Mutations at the interface of a nanobody and a DUF5333 protein

The starting design was a nanobody (VHH) modelled against a mostly helical surface of a DUF5333 domain-containing protein from Rhodobacterales.

Target, possibly a single domain: MTSTLMTSARMSLAALLLGAPAYATTLADDAVVFDSMVQSVVVTEVVGGCPAISVNQRRMNRLTKKMMKQISRSGYSTGQIMLLRDEAYLARIAVAADEFYRANGVVEKNESALCALGKSEIAGRTPIGKLLQE

Starting nanobody: DVQLVESGGGLVQAGGSLGLSCAASGTNINKLVMGWYRQAPGKQREMVATSLMGGIIIYADSAKGRFTISRDNAKNTVYLQMNSLKPEDTAVYYCNYVTIAGGNKIVEYWGQGTQVTVSS

Computed backbone of the complex, before any changes:
């Protein structure tokens, strides 16, 4: 008697298909765009809060081009692109930025904390650090 | 708290150009969205151009190819360059900022508006 495993292995292909999320069919689910937006938020806050740190404009321009290329290549509709203006999407960006600050020991976003963070990111040559310069 | 002040509106002949600016008072504002809307008499306010953090820019179809939005985060200022103006562009133009304030709270601000009148 072979194939008795067929009975226990035929569990619910329909449940897998029904539970599968759509691929990134909306801009709101695009990880390249989302991560780039979060990086831009952090960079803007560090530069705004730390006089010793400025944006690396050449690399920031490259990040923008990457995002726009991703949007263009993915074929998002105008309506999907307008979702980036939606309050719920922007709140997700704000939460992700806050999580980043907490993970890096930033409790209050004062000058001392933002300067220390920015210098650490630059020294570590992180994605955010590459967008900054002293 | 934060006040938005538009400037640069006025009268212009069809085919002409105007540059609008909108400055925010206050410091340390994380500007997720900076944008321009307009409202003609008897019509609903409509989006003209939106600049998101990270450099994503969205234009209304009526503005594409004629209008350019730009932002200067250091000056808390958003700009709208309007070229090839038409009488149908006549409206009050409002700037809009969406920011992160106090932790991760989303706050939206609107300017008082500036009149743009395009004569035929």
């Amino acid at each position: 008697m072979t194939s008795t495993l067929m009975t226990s292995a035929r569990m619910s292909l329909a449940a897998l298909l029904l539970g599968a999320p759509a691929y990134a069919t909306t801009l709101a689910d695009d990880a390249v765009v989302f991560d780039s937006m979060v990086q831009s938020v952090v960079v803007t806050e560090v530069v705004g809060g730390c006089p010793a740190i400025s944006v690396n404009q050449r690399r920031m321009n490259r990040l923008t081009k990457k995002m726009m290329k991703q949007i263009s290549r993915s074929g998002y509709s105008t309506g999907q692109i307008m979702l980036l203006r939606d309050e719920a999407y922007l709140a997700r960006i704000a939460v992700a930025a806050d999580e980043f600050y907490r993970a890096n020991g930033v409790v209050e976003k004062n000058e001392s904390a933002l300067c220390a963070l920015g210098k650490s990111e630059i020294a570590g040559r992180t994605p955010i650090g590459k967008l900054l310069q002293e | 708290d934060v006040q938005l002040v538009e400037s640069g509106g006025g009268l212009v002949q069809a085919g002409g150009s105007l540059g609008l600016s909108c400055a925010a008072s206050g410091t340390n504002i994380n500007k997720l969205v900076m944008g321009w809307y307009r409202q003609a008499p008897g019509k609903q306010r409509e989006m003209v151009a939106t600049s998101l953090m990270g450099g994503i820019i969205i234009y209304a179809d009526s503005a594409k190819g004629r209008f350019t939005i730009s932002r200067d985060n250091a000056k808390n200022t958003v700009y709208l360059q309007m070229n090839s103006l038409k009488p149908e562009d006549t409206a009050v133009y409002y700037c809009n900022y969406v920011t992160i304030a106090g932790g991760n709270k989303i706050v939206e601000y609107w300017g008082q508006g500036t009149q743009v009148t395009v004569s035929s």

With each chain numbered sequentially, the nanobody's CDR2 lay across target residues including Val41, Met67 and Met82, while CDR1 and CDR3 met at the target's Leu90. Binder residues Tyr37, Asn96 and Glu108 formed polar contacts with the target's Arg85. All structures and binding outcomes here were computed, and none was measured. Each variant was made from, and compared with, the best design so far, called the baseline.

(1) Mutating leucine 32 to aspartate and asparagine 96 to aspartate caused a large predicted loss. Leu32 had rested on the target's Leu90 and Asn96 had hydrogen-bonded to its Arg85, but the variant could not be placed reliably. A charge against Leu90 may have been costly, although the two mutations were not separated.

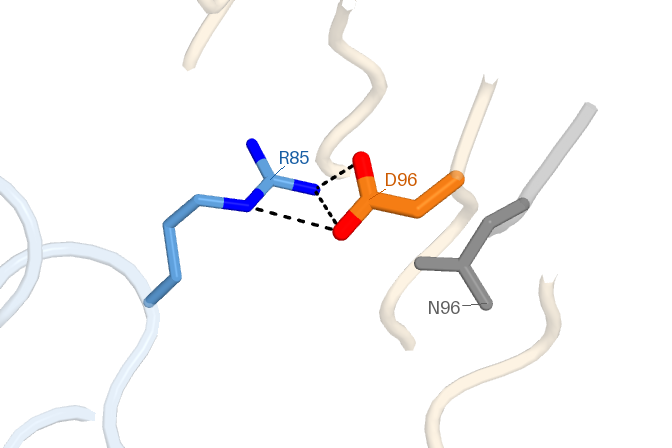
Asparagine 96 to aspartate beside target Arg85, with the old side chain gray, the new one orange and the target blue. Only one of the repeated predictions is pictured each time, with dashes for its possible hydrogen bonds; the text follows the consensus of the predictions, so the two can differ.

(2) Changing glycine 103 to aspartate left predicted affinity essentially unchanged. This CDR3 glycine had only grazed the target's Lys109, and the aspartate found no lasting partner despite its complementary charge.

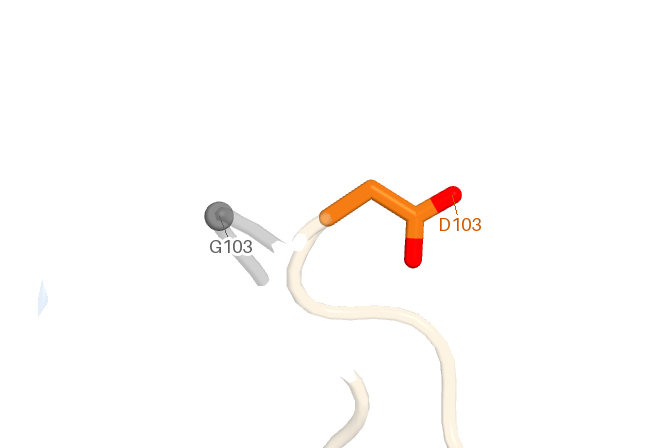
Glycine 103 to aspartate, with no target residue near enough to draw.

(3) With glycine 54 changed to leucine, the nanobody was predicted to bind much more tightly. The backbone hydrogen bond to the target's Thr64 survived, and the new CDR2 side chain reached target residues Ser36, Met37, Ser40 and Leu63. Neighbouring contacts shifted, but the gain probably came from filling a partly hydrophobic space that glycine had left empty. This variant became the baseline.

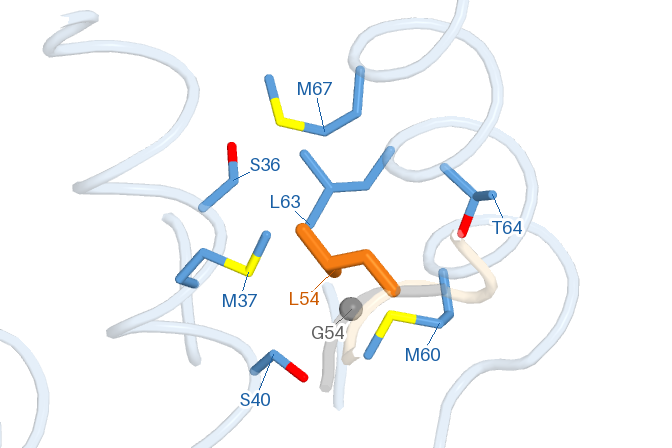
Glycine 54 to leucine among target Ser36, Met37, Ser40, Met60, Leu63, Thr64 and Met67.

(4) Mutating lysine 105 to arginine made no appreciable difference by the score. The exchange preserved the charge, and neither CDR3 side chain touched the target consistently.

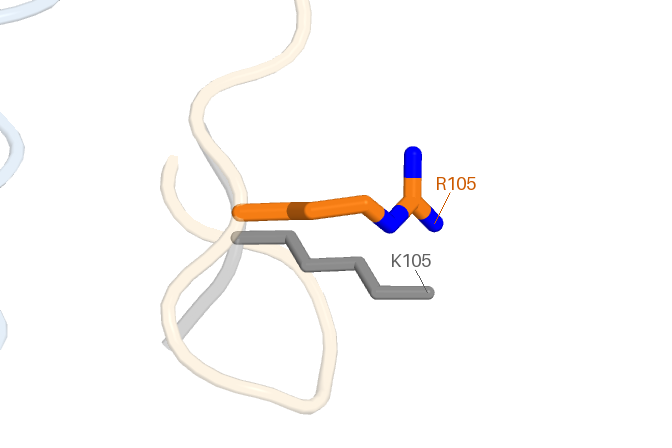
Lysine 105 to arginine, with no target residue within drawing range.

(5) When leucine 54 was changed to glutamate and asparagine 104 to phenylalanine, the modelled interaction became far weaker. No dependable binding arrangement emerged. Glutamate would have put a charge where leucine met the target's Met37 and Leu63, while phenylalanine replaced a small polar residue beside its Asp98. Either could have contributed.

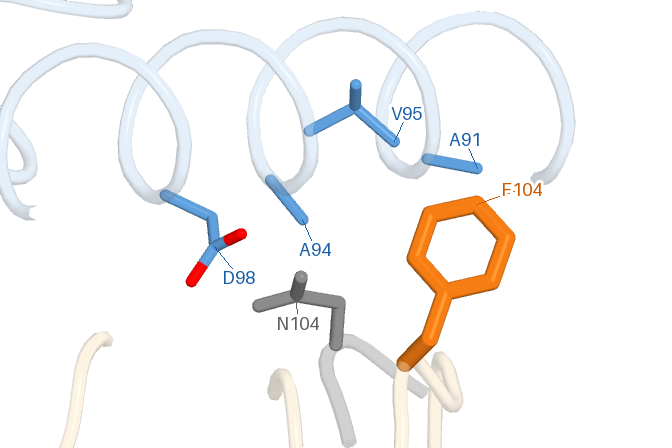
Asparagine 104 to phenylalanine, overlaid on the earlier design's pose, near target Ala91, Ala94, Val95 and Asp98.

(6) Changing threonine 50 to asparagine was roughly neutral for predicted binding. Threonine had brushed the target's Met82, and asparagine brushed both that residue and Arg85, apparently too lightly to matter.

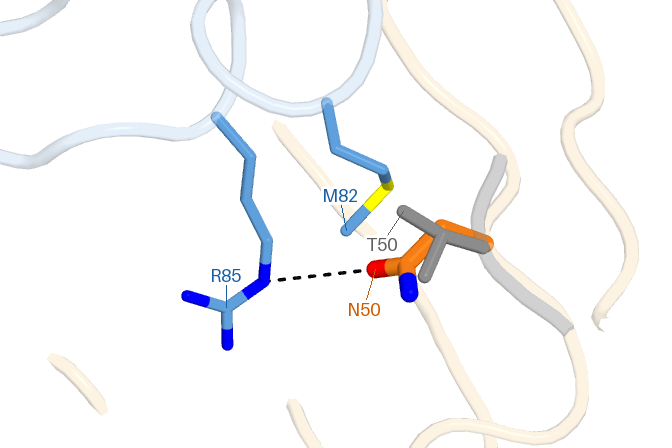
Threonine 50 to asparagine near target Met82 and Arg85.

(7) Mutating isoleucine 100 to arginine and asparagine 104 to proline produced a predicted gain. Arg100 kept the isoleucine's contact with target Ala94, hydrogen-bonded to that residue's backbone, reached the target's Val41 and formed salt bridges with its Glu45 and Asp98. These plausibly outweighed repulsion from the target's nearby Lys109. Pro104 made only glancing contacts where asparagine had leaned on Asp98, but may have stiffened CDR3, so credit could not be divided. Both mutations entered the baseline.

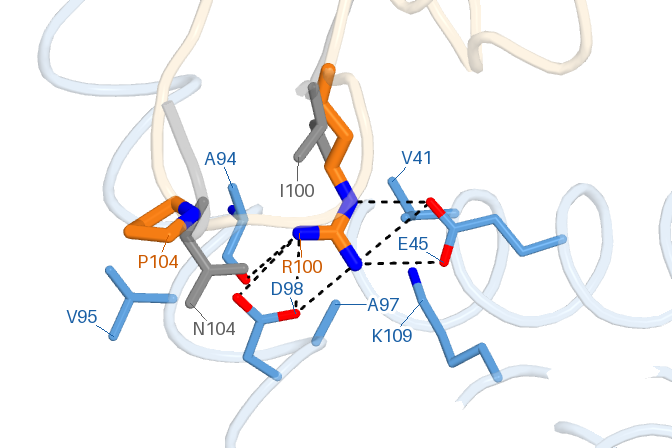
Isoleucine 100 to arginine and asparagine 104 to proline, with target Val41, Glu45, Ala94, Val95, Ala97, Asp98 and Lys109.

(8) Predicted affinity held steady when asparagine 30 was changed to tyrosine and methionine 53 to valine. Tyr30 still lay against the target's Glu45 but lost the hydrogen bond to it and the contact with Thr44. Val53, like methionine, touched the target's Met37. Neither original side chain appeared essential, unless opposing effects cancelled.

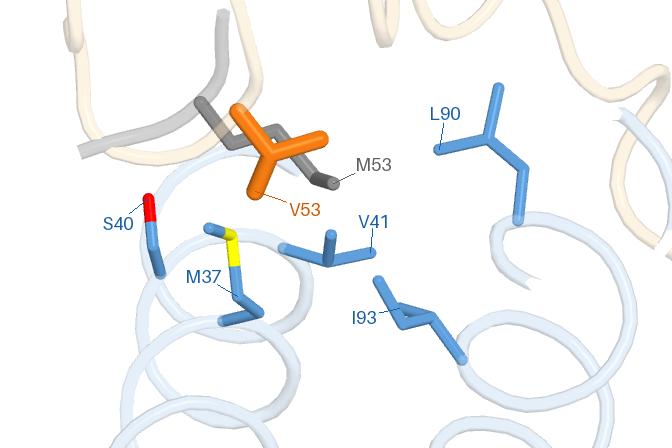
Methionine 53 to valine among target Met37, Ser40, Val41, Leu90 and Ile93.

(9) Changing isoleucine 56 to leucine left the modelled interaction about as strong as before. Leucine retained the target's Met68 and Ile71 and added Ile81, while the binder's Leu54 lost its contact with target Met37 and its bond to Thr64. This hydrophobic patch seemed to accept either isomer.

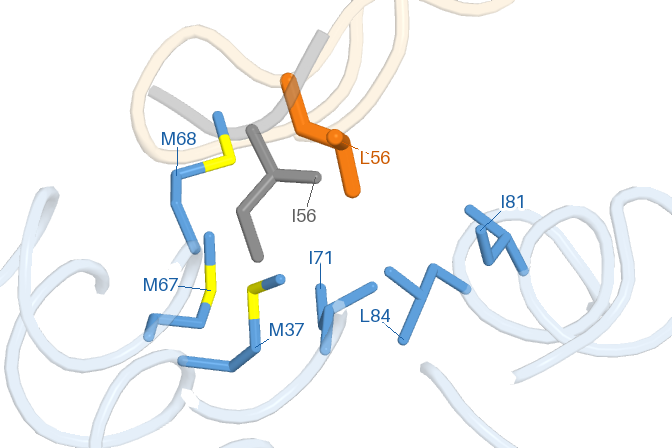
Isoleucine 56 to leucine beside target Met37, Met67, Met68, Ile71, Ile81 and Leu84.

(10) With asparagine 96 mutated to glutamine, predicted affinity decreased. Glutamine still hydrogen-bonded to the target's Arg85, but the binder's Glu108 lost its salt bridge to that arginine. The extra methylene may have disturbed a closely fitted polar network.

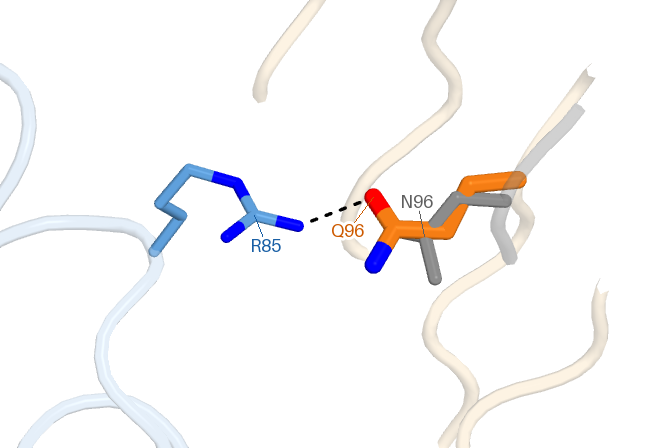
Asparagine 96 to glutamine beside target Arg85.

(11) The variant changing leucine 52 to glutamine was predicted to bind more weakly. Both side chains lay against the target's Leu84 and Arg85, so their partners did not explain the difference. A polar amide was probably less suited to Leu84 and the aliphatic stem of Arg85.

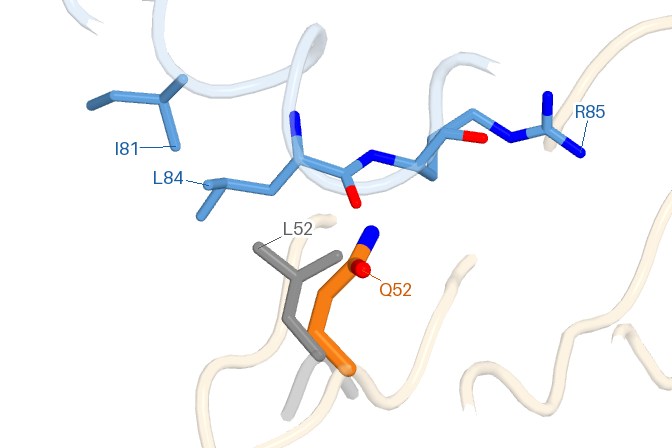
Leucine 52 to glutamine near target Ile81, Leu84 and Arg85.

(12) Mutating threonine 50 to leucine and leucine 54 to histidine gave a design far inferior by the score. Leu50 kept the target's Met82 and added Arg85. His54 occupied much the same site as leucine, but exchanged the backbone hydrogen bond to target Thr64 for a bond to the backbone of Ser36. Its rigid, polar ring may have suited this methionine-lined site poorly, though crowding by Leu50 could not be excluded.

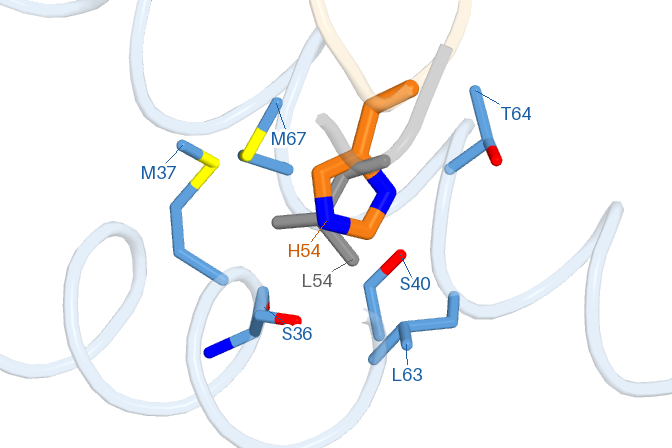
Leucine 54 to histidine among target Ser36, Met37, Ser40, Leu63, Thr64 and Met67.

(13) Changing arginine 100 to tyrosine and glycine 102 to aspartate led to a predicted loss. Tyr100 covered the target's Val41, Glu45, Ala94 and Ala97, but surrendered both salt bridges and the hydrogen bond. Asp102 formed a salt bridge with the target's Lys109, which glycine had scarcely reached. The result was consistent with the arginine's charge mattering, although losing the glycine's flexibility might also have hurt.

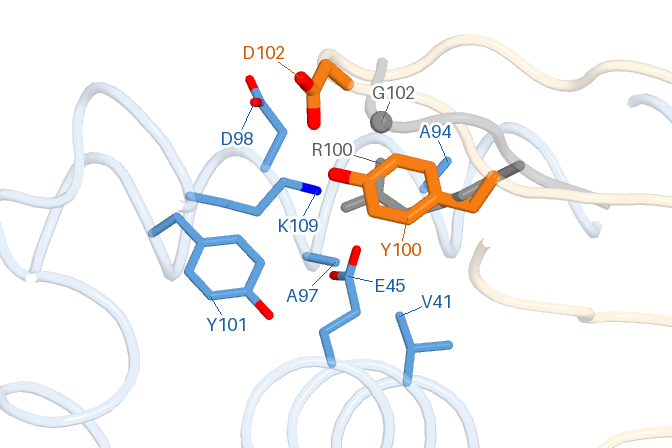
Arginine 100 to tyrosine and glycine 102 to aspartate, with target Val41, Glu45, Ala94, Ala97, Asp98, Tyr101 and Lys109.

(14) Predicted affinity fell sharply when leucine 32 was changed to isoleucine and valine 33 to serine. Ile32 still met the target's Leu90, whereas Ser33 largely lost valine's contact with its Arg85. Reduced nonpolar cover was one possible cause and an altered CDR1 shape another, but the modest contact changes did not fully explain so large a loss.

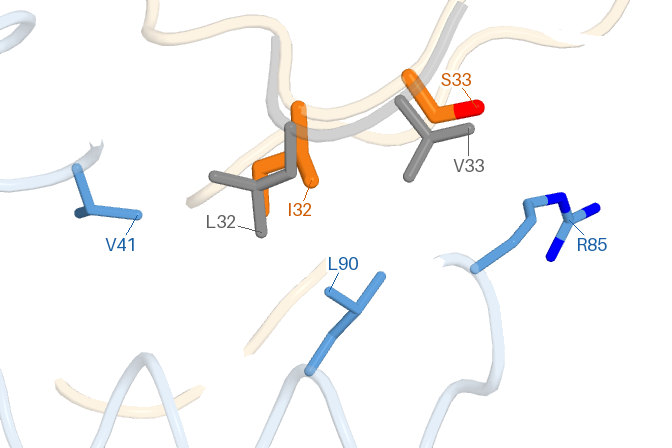
Leucine 32 to isoleucine and valine 33 to serine near target Val41, Arg85 and Leu90.

(15) Mutating tyrosine 59 to asparagine had little effect on predicted binding. The tyrosine had only skimmed the target's Thr78 and asparagine made no persistent contact, suggesting a peripheral position.

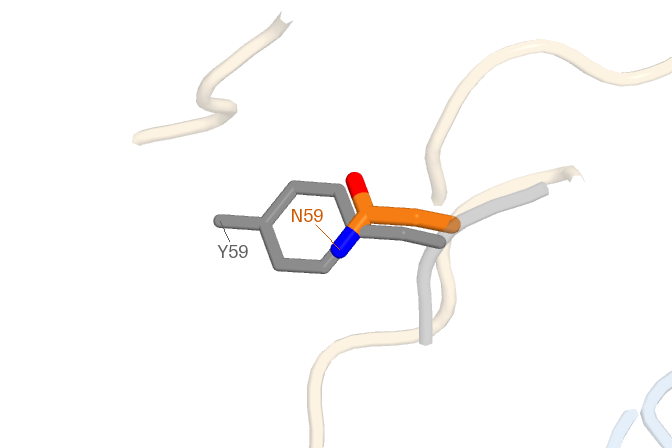
Tyrosine 59 to asparagine, with no target residue close enough to show.

(16) The variant changing isoleucine 58 to valine was superior by the score. The smaller side chain kept the same target partners, Thr78, Ile81 and Met82, while the binder's Tyr37 lost its hydrogen bond to target Arg85. These contacts did not explain the gain, though valine may have fitted with less strain. The mutation was retained.

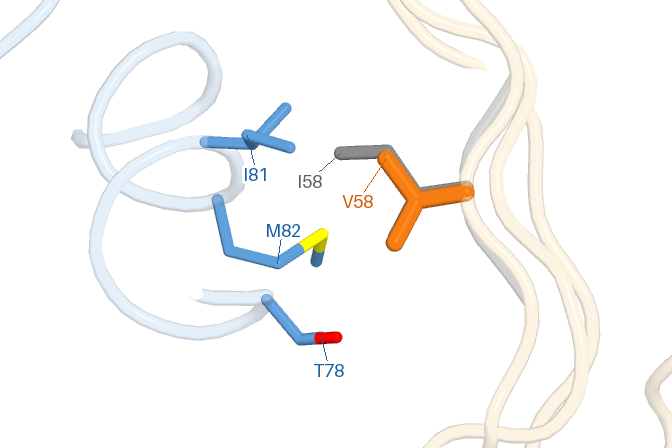
Isoleucine 58 to valine against target Thr78, Ile81 and Met82.

The best design overall therefore carried Leu54, Val58, Arg100 and Pro104. Its interface was modelled with confidence, and it was predicted to bind far more tightly than the starting nanobody.

Final nanobody: DVQLVESGGGLVQAGGSLGLSCAASGTNINKLVMGWYRQAPGKQREMVATSLMLGIIVYADSAKGRFTISRDNAKNTVYLQMNSLKPEDTAVYYCNYVTRAGGPKIVEYWGQGTQVTVSS

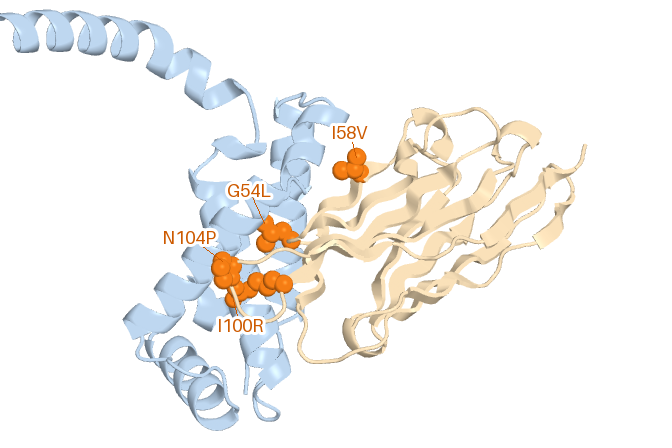
The final complex, with the target pale blue, the binder pale orange and the mutated side chains as orange spheres.

Against this target, the predictions favored an aliphatic CDR2. The clearest case was leucine at binder position 54, facing the target's Met37, Leu63 and Met67, supported by leucine at 52, isoleucine or leucine at 56 and valine at 58. They also favored arginine at binder position 100, between the target's Glu45 and Asp98, in combination with proline at 104. Around the target's Arg85 and Leu90, the best model kept the binder's Asn96 and Glu108 as polar partners and its Leu32 and Val33 as nonpolar cover.

The predictions argued against glutamine at binder positions 52 and 96 and, less certainly because those mutations came in pairs, against polar or charged residues at 32, 33 and 54 or removal of the charge at 100. The substitutions tried at the peripheral positions 59, 103 and 105 offered no predicted benefit.